The target was a four helix bundle protein from Flavobacteriaceae.

Target sequence: MKNKNVHFSFEDLKVYQKALDFVDVVYDLTHTFPKHEQYNLSSQFHRAAVSIALNVAEGHGDSNAQFNRFLQIAKNSVNECVVCNTIAFRRG

Starting binder sequence: WNKIFLKAAIDLVEYLLKLIRKRKAEVNPDDSEEDIKEADQLEKDYAAIKKQLEGMLPRVEAQ

Backbone model:
């Protein structure tokens, strides 16, 4: 069944791929964290990054209300990633 | 690694903005006034995040 190209825009696919790339970056970064100091931070960072990719996939739906829901959640998740990165940066 | 994070985040937000702008540019009679206002606010919020991230990048490693 070919549903990814029928109603799936080229732009939606690019955004999803970028979200997955971003998740990879976050996982690579948290792999370098000292586990005894930043354990909870790594978990929070991963969840937020994955949430972006999940909401991109879910928000692809037909309705603008669903699209807006996706973007609200993804926005919050992006902000969480920025906070997590800032905390990691401050701790060195 | 912070530079790597910032570049990846900026790239992602830029593509999200592109998607938001494309959806806003489409004329859709089913869109409520509330949905249109929410999309406009989302664009503004994502643009602010991108600007914030770009500001962080020069501070970390300016060239």
């Amino acid at each position: 069944m070919k549903n990814k190209n029928v109603h799936f825009s080229f732009e939606d696919l690019k955004v999803y791929q970028k979200a997955l790339d971003f998740v990879d970056v976050v996982y690579d970064l948290t792999h370098t964290f000292p586990k005894h100091e930043q354990y909870n931070l790594s978990s929070q960072f991963h969840r937020a990054a994955v949430s972006i990719a999940l909401n991109v996939a879910e928000g692809h739906g037909d309705s603008n209300a669903q699209f807006n829901r996706f973007l609200q959640i993804a926005k919050n998740s992006v902000n969480e990633c920025v906070v997590c990165n800032t905390i990691a940066f401050r701790r060195g | 690694w912070n530079k790597i994070f910032l570049k990846a985040a900026i790239d992602l937000v830029e593509y999200l903005l592109k998607l938001i702008r494309k959806r806003k540019a489409e004329v859709n009679p089913d869109d409520s006034e509330e949905d249109i206002k929410e999309a406009d606010q989302l664009e503004k919020d994502y643009a602010a995040i991108k600007k914030q991230l770009e500001g962080m990048l020069p501070r970390v490693e300016a060239q």

All structures and effects reported here came from computational prediction, not from measurement.

## Design 1: N2S+E38R

N2S+E38R left predicted affinity about the same, so the starting binder remained the working design. Binder Asn2 had hydrogen-bonded to target Asn85 and rested against Phe89, but the shorter serine hardly reached either. Binder Arg38 largely gave up the glutamate's contact with target Asn68.

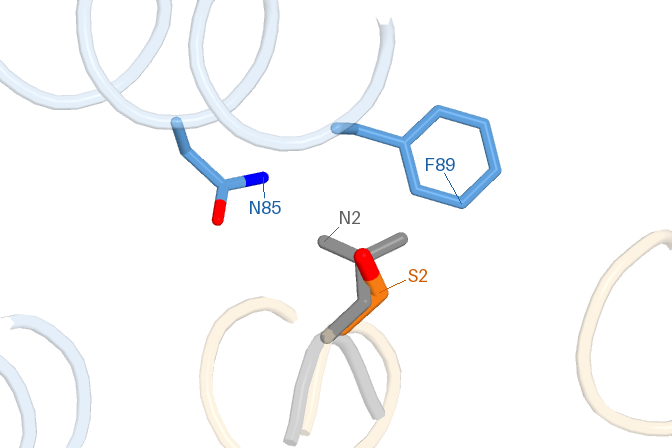
N2S beside target Asn85 and Phe89, with the old side chain in gray, the new one in orange and target residues in blue. The close-ups each come from a single predicted structure, whose polar contacts are dashed; some don't hold up in repeat predictions, and the text doesn't count them.

## Design 2: Y15E+A39M

Predicted affinity rose with Y15E+A39M, and both substitutions were carried forward. In the binder's first helix, Tyr15 had lain against target Lys14 and Lys18; glutamate kept those contacts, reached Val15 and formed a salt bridge with Lys14. In the second helix, Ala39 had only grazed target Asn68, whereas methionine fitted against Asn64, Phe67 and Asn68. Binder Arg23 also gained hydrogen bonds to target Asn64 and the Ser63 backbone. Charge pairing or fuller packing could explain the gain, but neither substitution was tested alone.

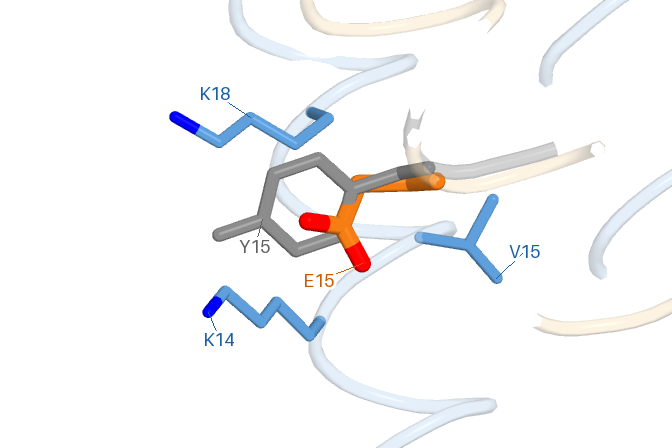
Y15E with target Lys14, Val15 and Lys18.

## Design 3: I49Q

I49Q made little difference to predicted affinity and was not kept. Ile49, in the binder's second helix, had leaned on target Lys75. Glutamine hydrogen-bonded to that residue's backbone and to target Asn79, and touched Val78. Binder Asp45 meanwhile lost its salt bridge to target Lys75, possibly offsetting these additions.

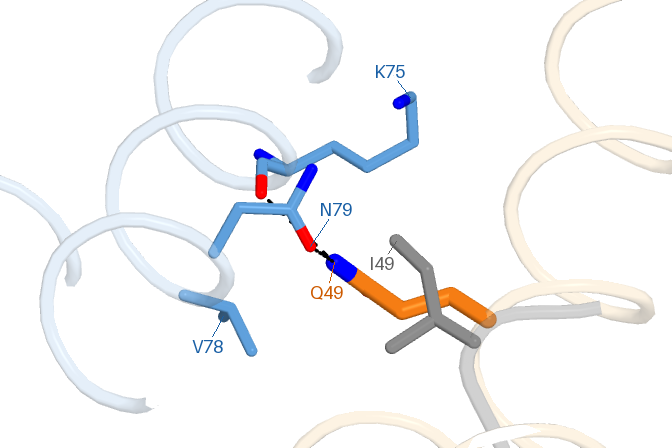
I49Q near target Lys75, Val78 and Asn79.

## Design 4: D11E+E38K

D11E+E38K was expected neither to enhance nor to reduce affinity, and the working design stood. The longer acid at binder position 11 formed a salt bridge with target Lys18, which aspartate had scarcely reached in the working design. Binder Lys38 lost most of the contact with target Asn68.

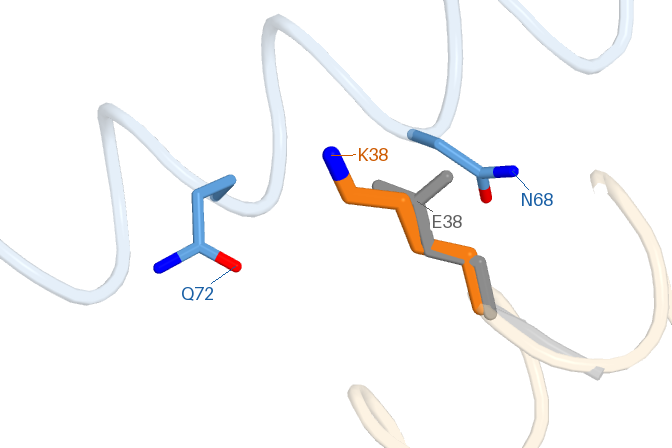
E38K with target Asn68 and Gln72.

## Design 5: Y46F

Predicted affinity held steady with Y46F, which was set aside. Removing the hydroxyl from binder Tyr46 eliminated hydrogen bonds to the backbone of target Leu71 and Lys75, while the ring stayed against both residues. Its packing therefore seemed more important than its hydrogen bonding.

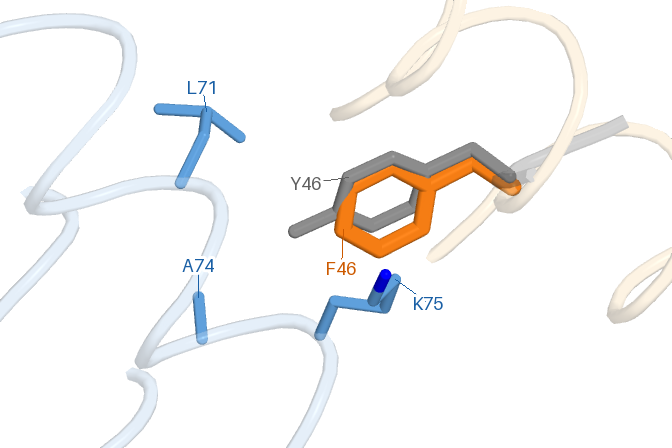
Y46F beside target Leu71, Ala74 and Lys75.

## Design 6: L16G+D45N

With L16G+D45N, predicted affinity was essentially unchanged, and neither substitution was retained. Glycine removed most of binder Leu16's contact with target Val15, and neutral asparagine gave up binder Asp45's salt bridge with target Lys75. Binder Ala8 and Ile49 picked up contacts with target Phe22 and Val78, respectively, but other packing was lost. The contacts did not readily explain this tolerance.

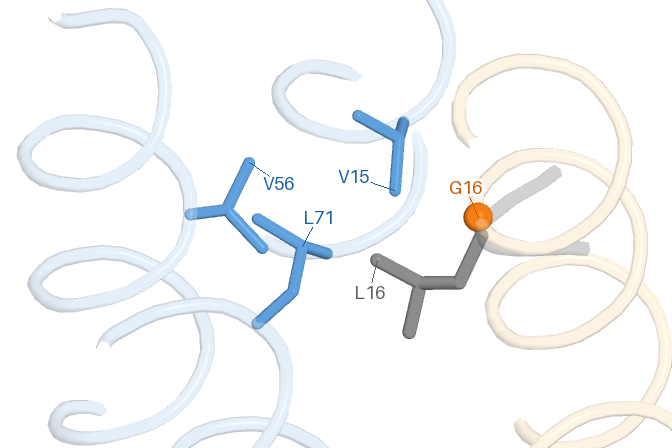
L16G with target Val15, Val56 and Leu71.

## Design 7: I4P+P58K

I4P+P58K was expected to enhance affinity and became the working design. Binder Ile4 had rested on target Val25, which proline only brushed, and binder position 58 made no lasting target contact before or after. Binder Trp1 gained a hydrogen bond to target Thr86, while binder Asn2 exchanged its bond to target Asn85 for contact with Leu29.

These shifts offered no clear explanation. Proline is generally accommodated near the start of a helix and disruptive further along, so either substitution may have acted through the binder's own fold.

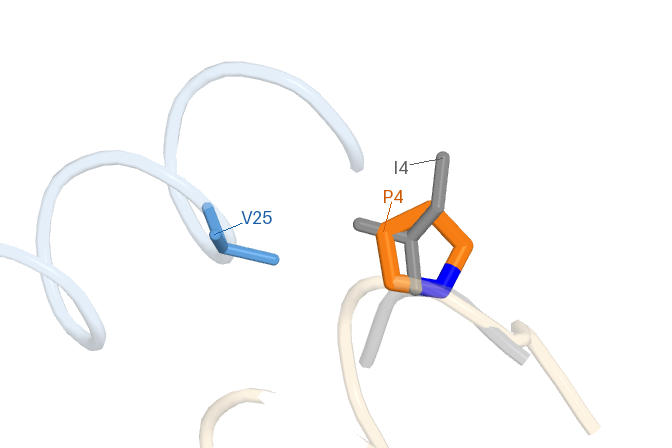
I4P next to target Val25.

## Design 8: E15A+R23K

E15A+R23K produced no appreciable shift in predicted affinity and was dropped. Binder Ala15 kept contact with target Val15 but not Lys14 or Lys18, suggesting that the glutamate was dispensable. Binder Arg23 had hydrogen-bonded to target Asn64 and the loop backbone at Asp62 and Ser63. Lysine, also long and positive, retained the Asp62 bond and lay against target Asn64 and Phe67.

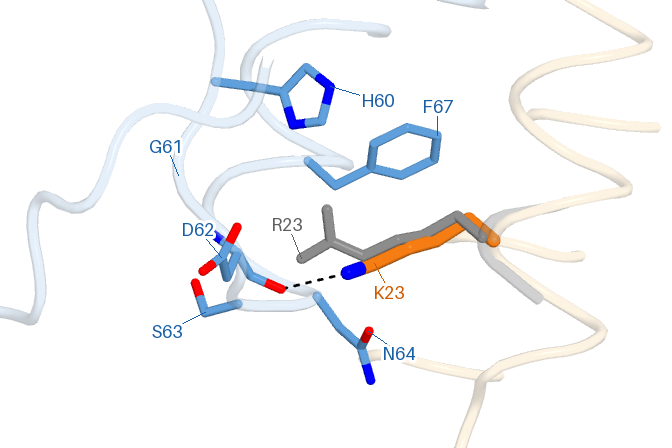
R23K with target Asp62, Ser63, Asn64 and Phe67.

## Design 9: I20T+E38K

Predicted affinity stayed level with I20T+E38K, leaving the working design in place. Binder Ile20 had touched target Phe67 and Leu71, and the smaller threonine kept only Leu71. Binder Lys38 preserved the contact with target Asn68 and added a hydrogen bond to Gln72. The effects may have been small or may have cancelled.

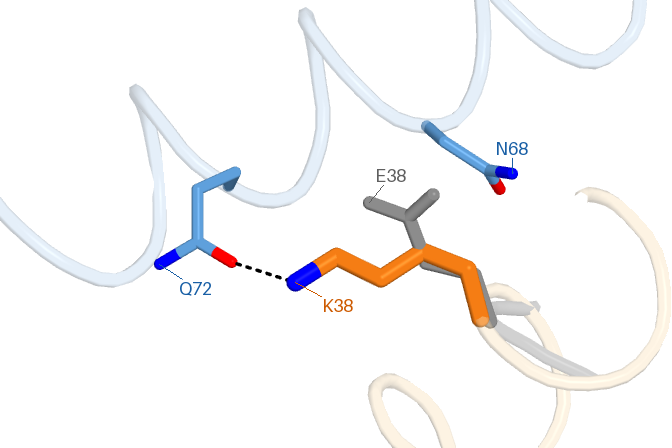
E38K beside target Asn68 and Gln72.

## Design 10: R23N

Predicted affinity fell with R23N, so arginine stayed. Near the end of the binder's first helix, Arg23 had hydrogen-bonded to target Asp62, Ser63 and Asn64 while lying against Phe67. Asparagine made none of those bonds and only skimmed Asn64 and Phe67; binder Ile20 also lost contact with that ring. Although polar, asparagine was probably too short to reach the target loop.

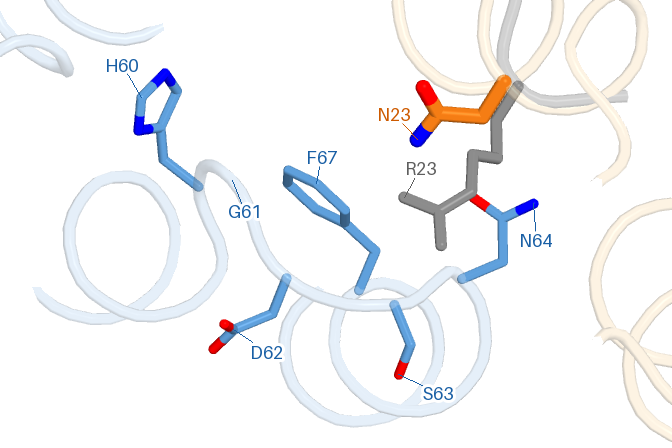
R23N with target Asp62, Ser63, Asn64 and Phe67.

## Design 11: A8S+L16D

A8S+L16D was expected to leave affinity much as it was and was not adopted. Binder Ser8 sat against target Phe22 and Val25, as the similarly small alanine had. Binder Asp16 lost most of leucine's packing with target Val15 and Leu71. Together with the earlier glycine, this suggested that position 16 contributed little.

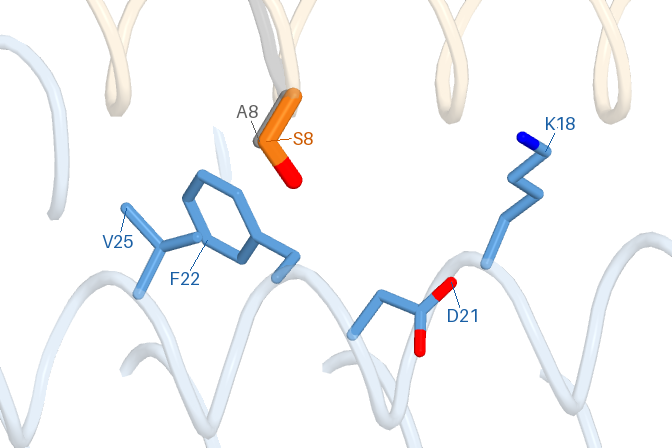
A8S among target Lys18, Asp21, Phe22 and Val25.

## Design 12: R23L+L53M

R23L+L53M was expected to reduce affinity and was discarded. Binder Leu23 touched target Asn64 and Phe67, but its nonpolar side chain could not replace arginine's hydrogen bonds. Binder position 53 remained at the fringe, near target Val82. Several contacts shifted elsewhere, including the loss of binder Phe5's contact with that valine. Given R23N, losing arginine was the likelier cause, though L53M was not tested separately.

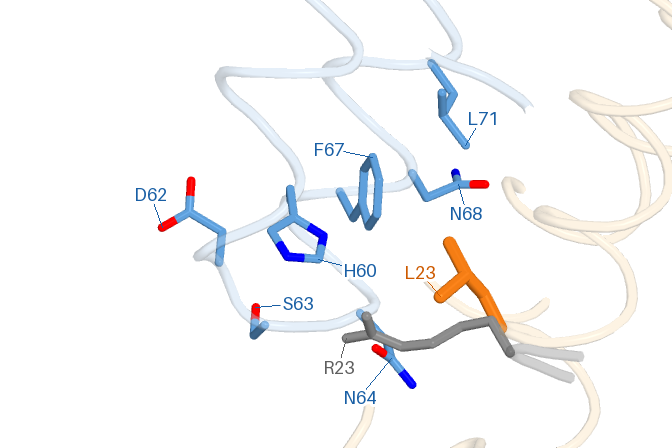
R23L near target Asp62, Ser63, Asn64 and Phe67.

## Design 13: E38I+Y46F

No real change in predicted affinity followed E38I+Y46F, and the pair was not kept. Binder Ile38 met target Asn68 as glutamate had, suggesting that no charge was needed there. Binder Phe46 again packed against target Leu71 and Lys75 without tyrosine's hydrogen bonds.

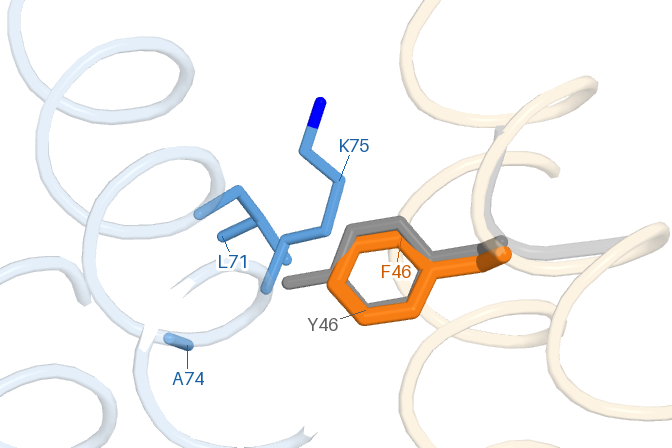
Y46F with target Leu71, Ala74 and Lys75.

## Design 14: W1S

With W1S, predicted affinity rose, and the substitution joined the working design. The binder's N-terminal tryptophan had touched target Asn85 and hydrogen-bonded to Thr86, whereas serine made no persistent contact. Binder Asn2 left target Leu29 and regained its hydrogen bond to Asn85. The bulky ring may have kept this end of the binder from settling favorably.

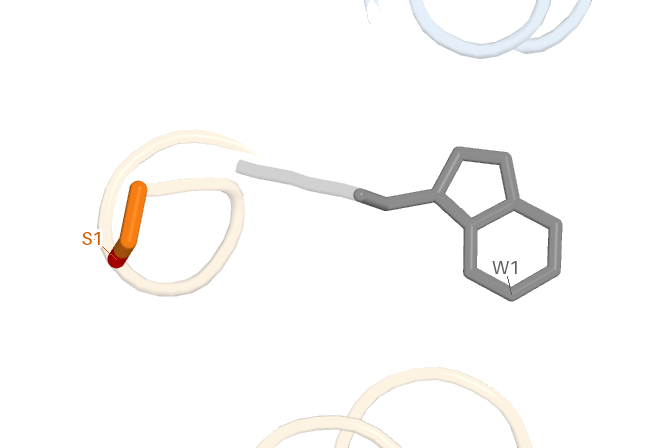
W1S, with the old binder laid onto the new pose and no target residue close enough to draw.

## Design 15: L12E

L12E left predicted affinity roughly where it was and was not carried forward. Binder Leu12 had nestled among target Lys18, Ala19, Phe22 and Ile52. Glutamate lost Phe22 but kept the others and hydrogen-bonded to the Ala19 backbone, which perhaps compensated for placing a charge in a largely nonpolar patch.

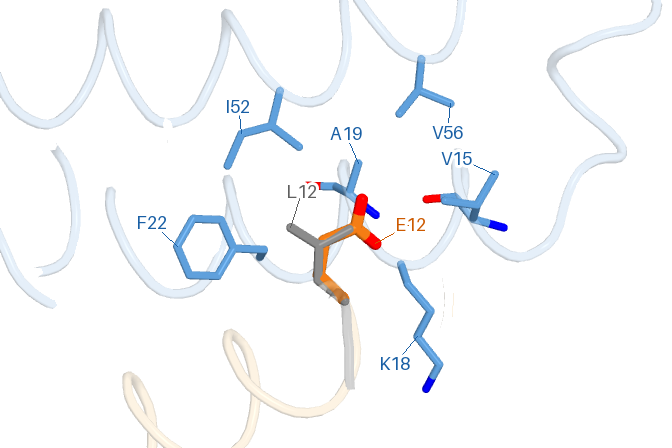
L12E among target Lys18, Ala19, Phe22 and Ile52.

## Design 16: L12D+R23W

Predicted affinity fell for L12D+R23W, and neither substitution was kept. Short binder Asp12 reached target Lys18 and Ala19 but lost Phe22 and Ile52. Binder Trp23 lay against target Asn64 and Phe67 without arginine's hydrogen bonds, and binder Glu15 lost its salt bridge to target Lys14. The result matched earlier losses at position 23, although L12D may have contributed.

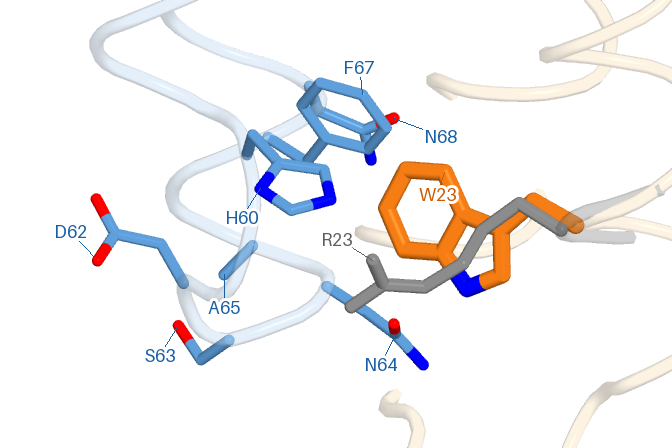
R23W beside target Ser63, Asn64 and Phe67.

## The resulting binder

The best overall was design 14, carrying W1S+I4P+Y15E+A39M+P58K. Its predicted affinity was far above that of the starting binder, and its interface was modelled with confidence.

Final sequence: SNKPFLKAAIDLVEELLKLIRKRKAEVNPDDSEEDIKEMDQLEKDYAAIKKQLEGMLKRVEAQ

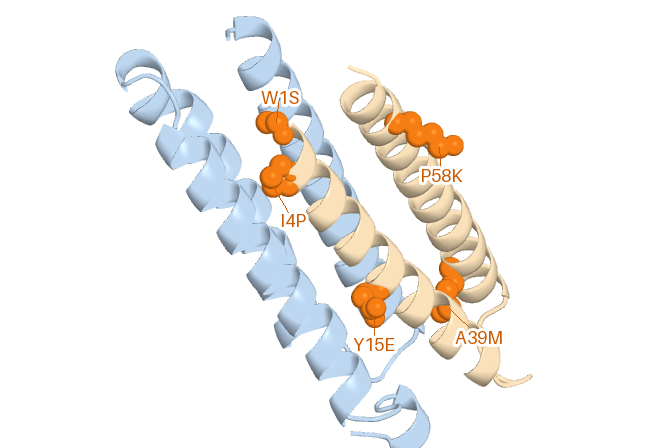
The whole final complex, with the target in pale blue, the binder in pale orange and side chains that differ from the start as orange spheres.

The predictions most clearly favored a long, positive hydrogen-bond donor at binder position 23, arginine or lysine, able to reach the target loop beside Asn64. They also favored serine over tryptophan at binder position 1, and the pairs Glu15 with Met39 and Pro4 with Lys58, although credit within each pair was unresolved.

Nonpolar side chains supplied much of the modelled interface. Binder Phe5, Ala8, Ala9 and Leu12 gathered around target Phe22, while binder Leu19, Ile20, Met39, Leu42 and Tyr46 covered the target helix bearing Phe67, Leu71 and Lys75. Several of these, including binder Phe5 and Leu42, were never varied, so their importance was inferred from contacts alone. Binder position 46 accepted tyrosine or phenylalanine, position 12 accepted glutamate, and positions 16 and 38 were permissive.

The predictions argued against short or hydrophobic replacements at binder position 23 and left aspartate at position 12 in doubt. Designs that added polar contacts at binder positions 11, 38 or 49 showed no predicted advantage.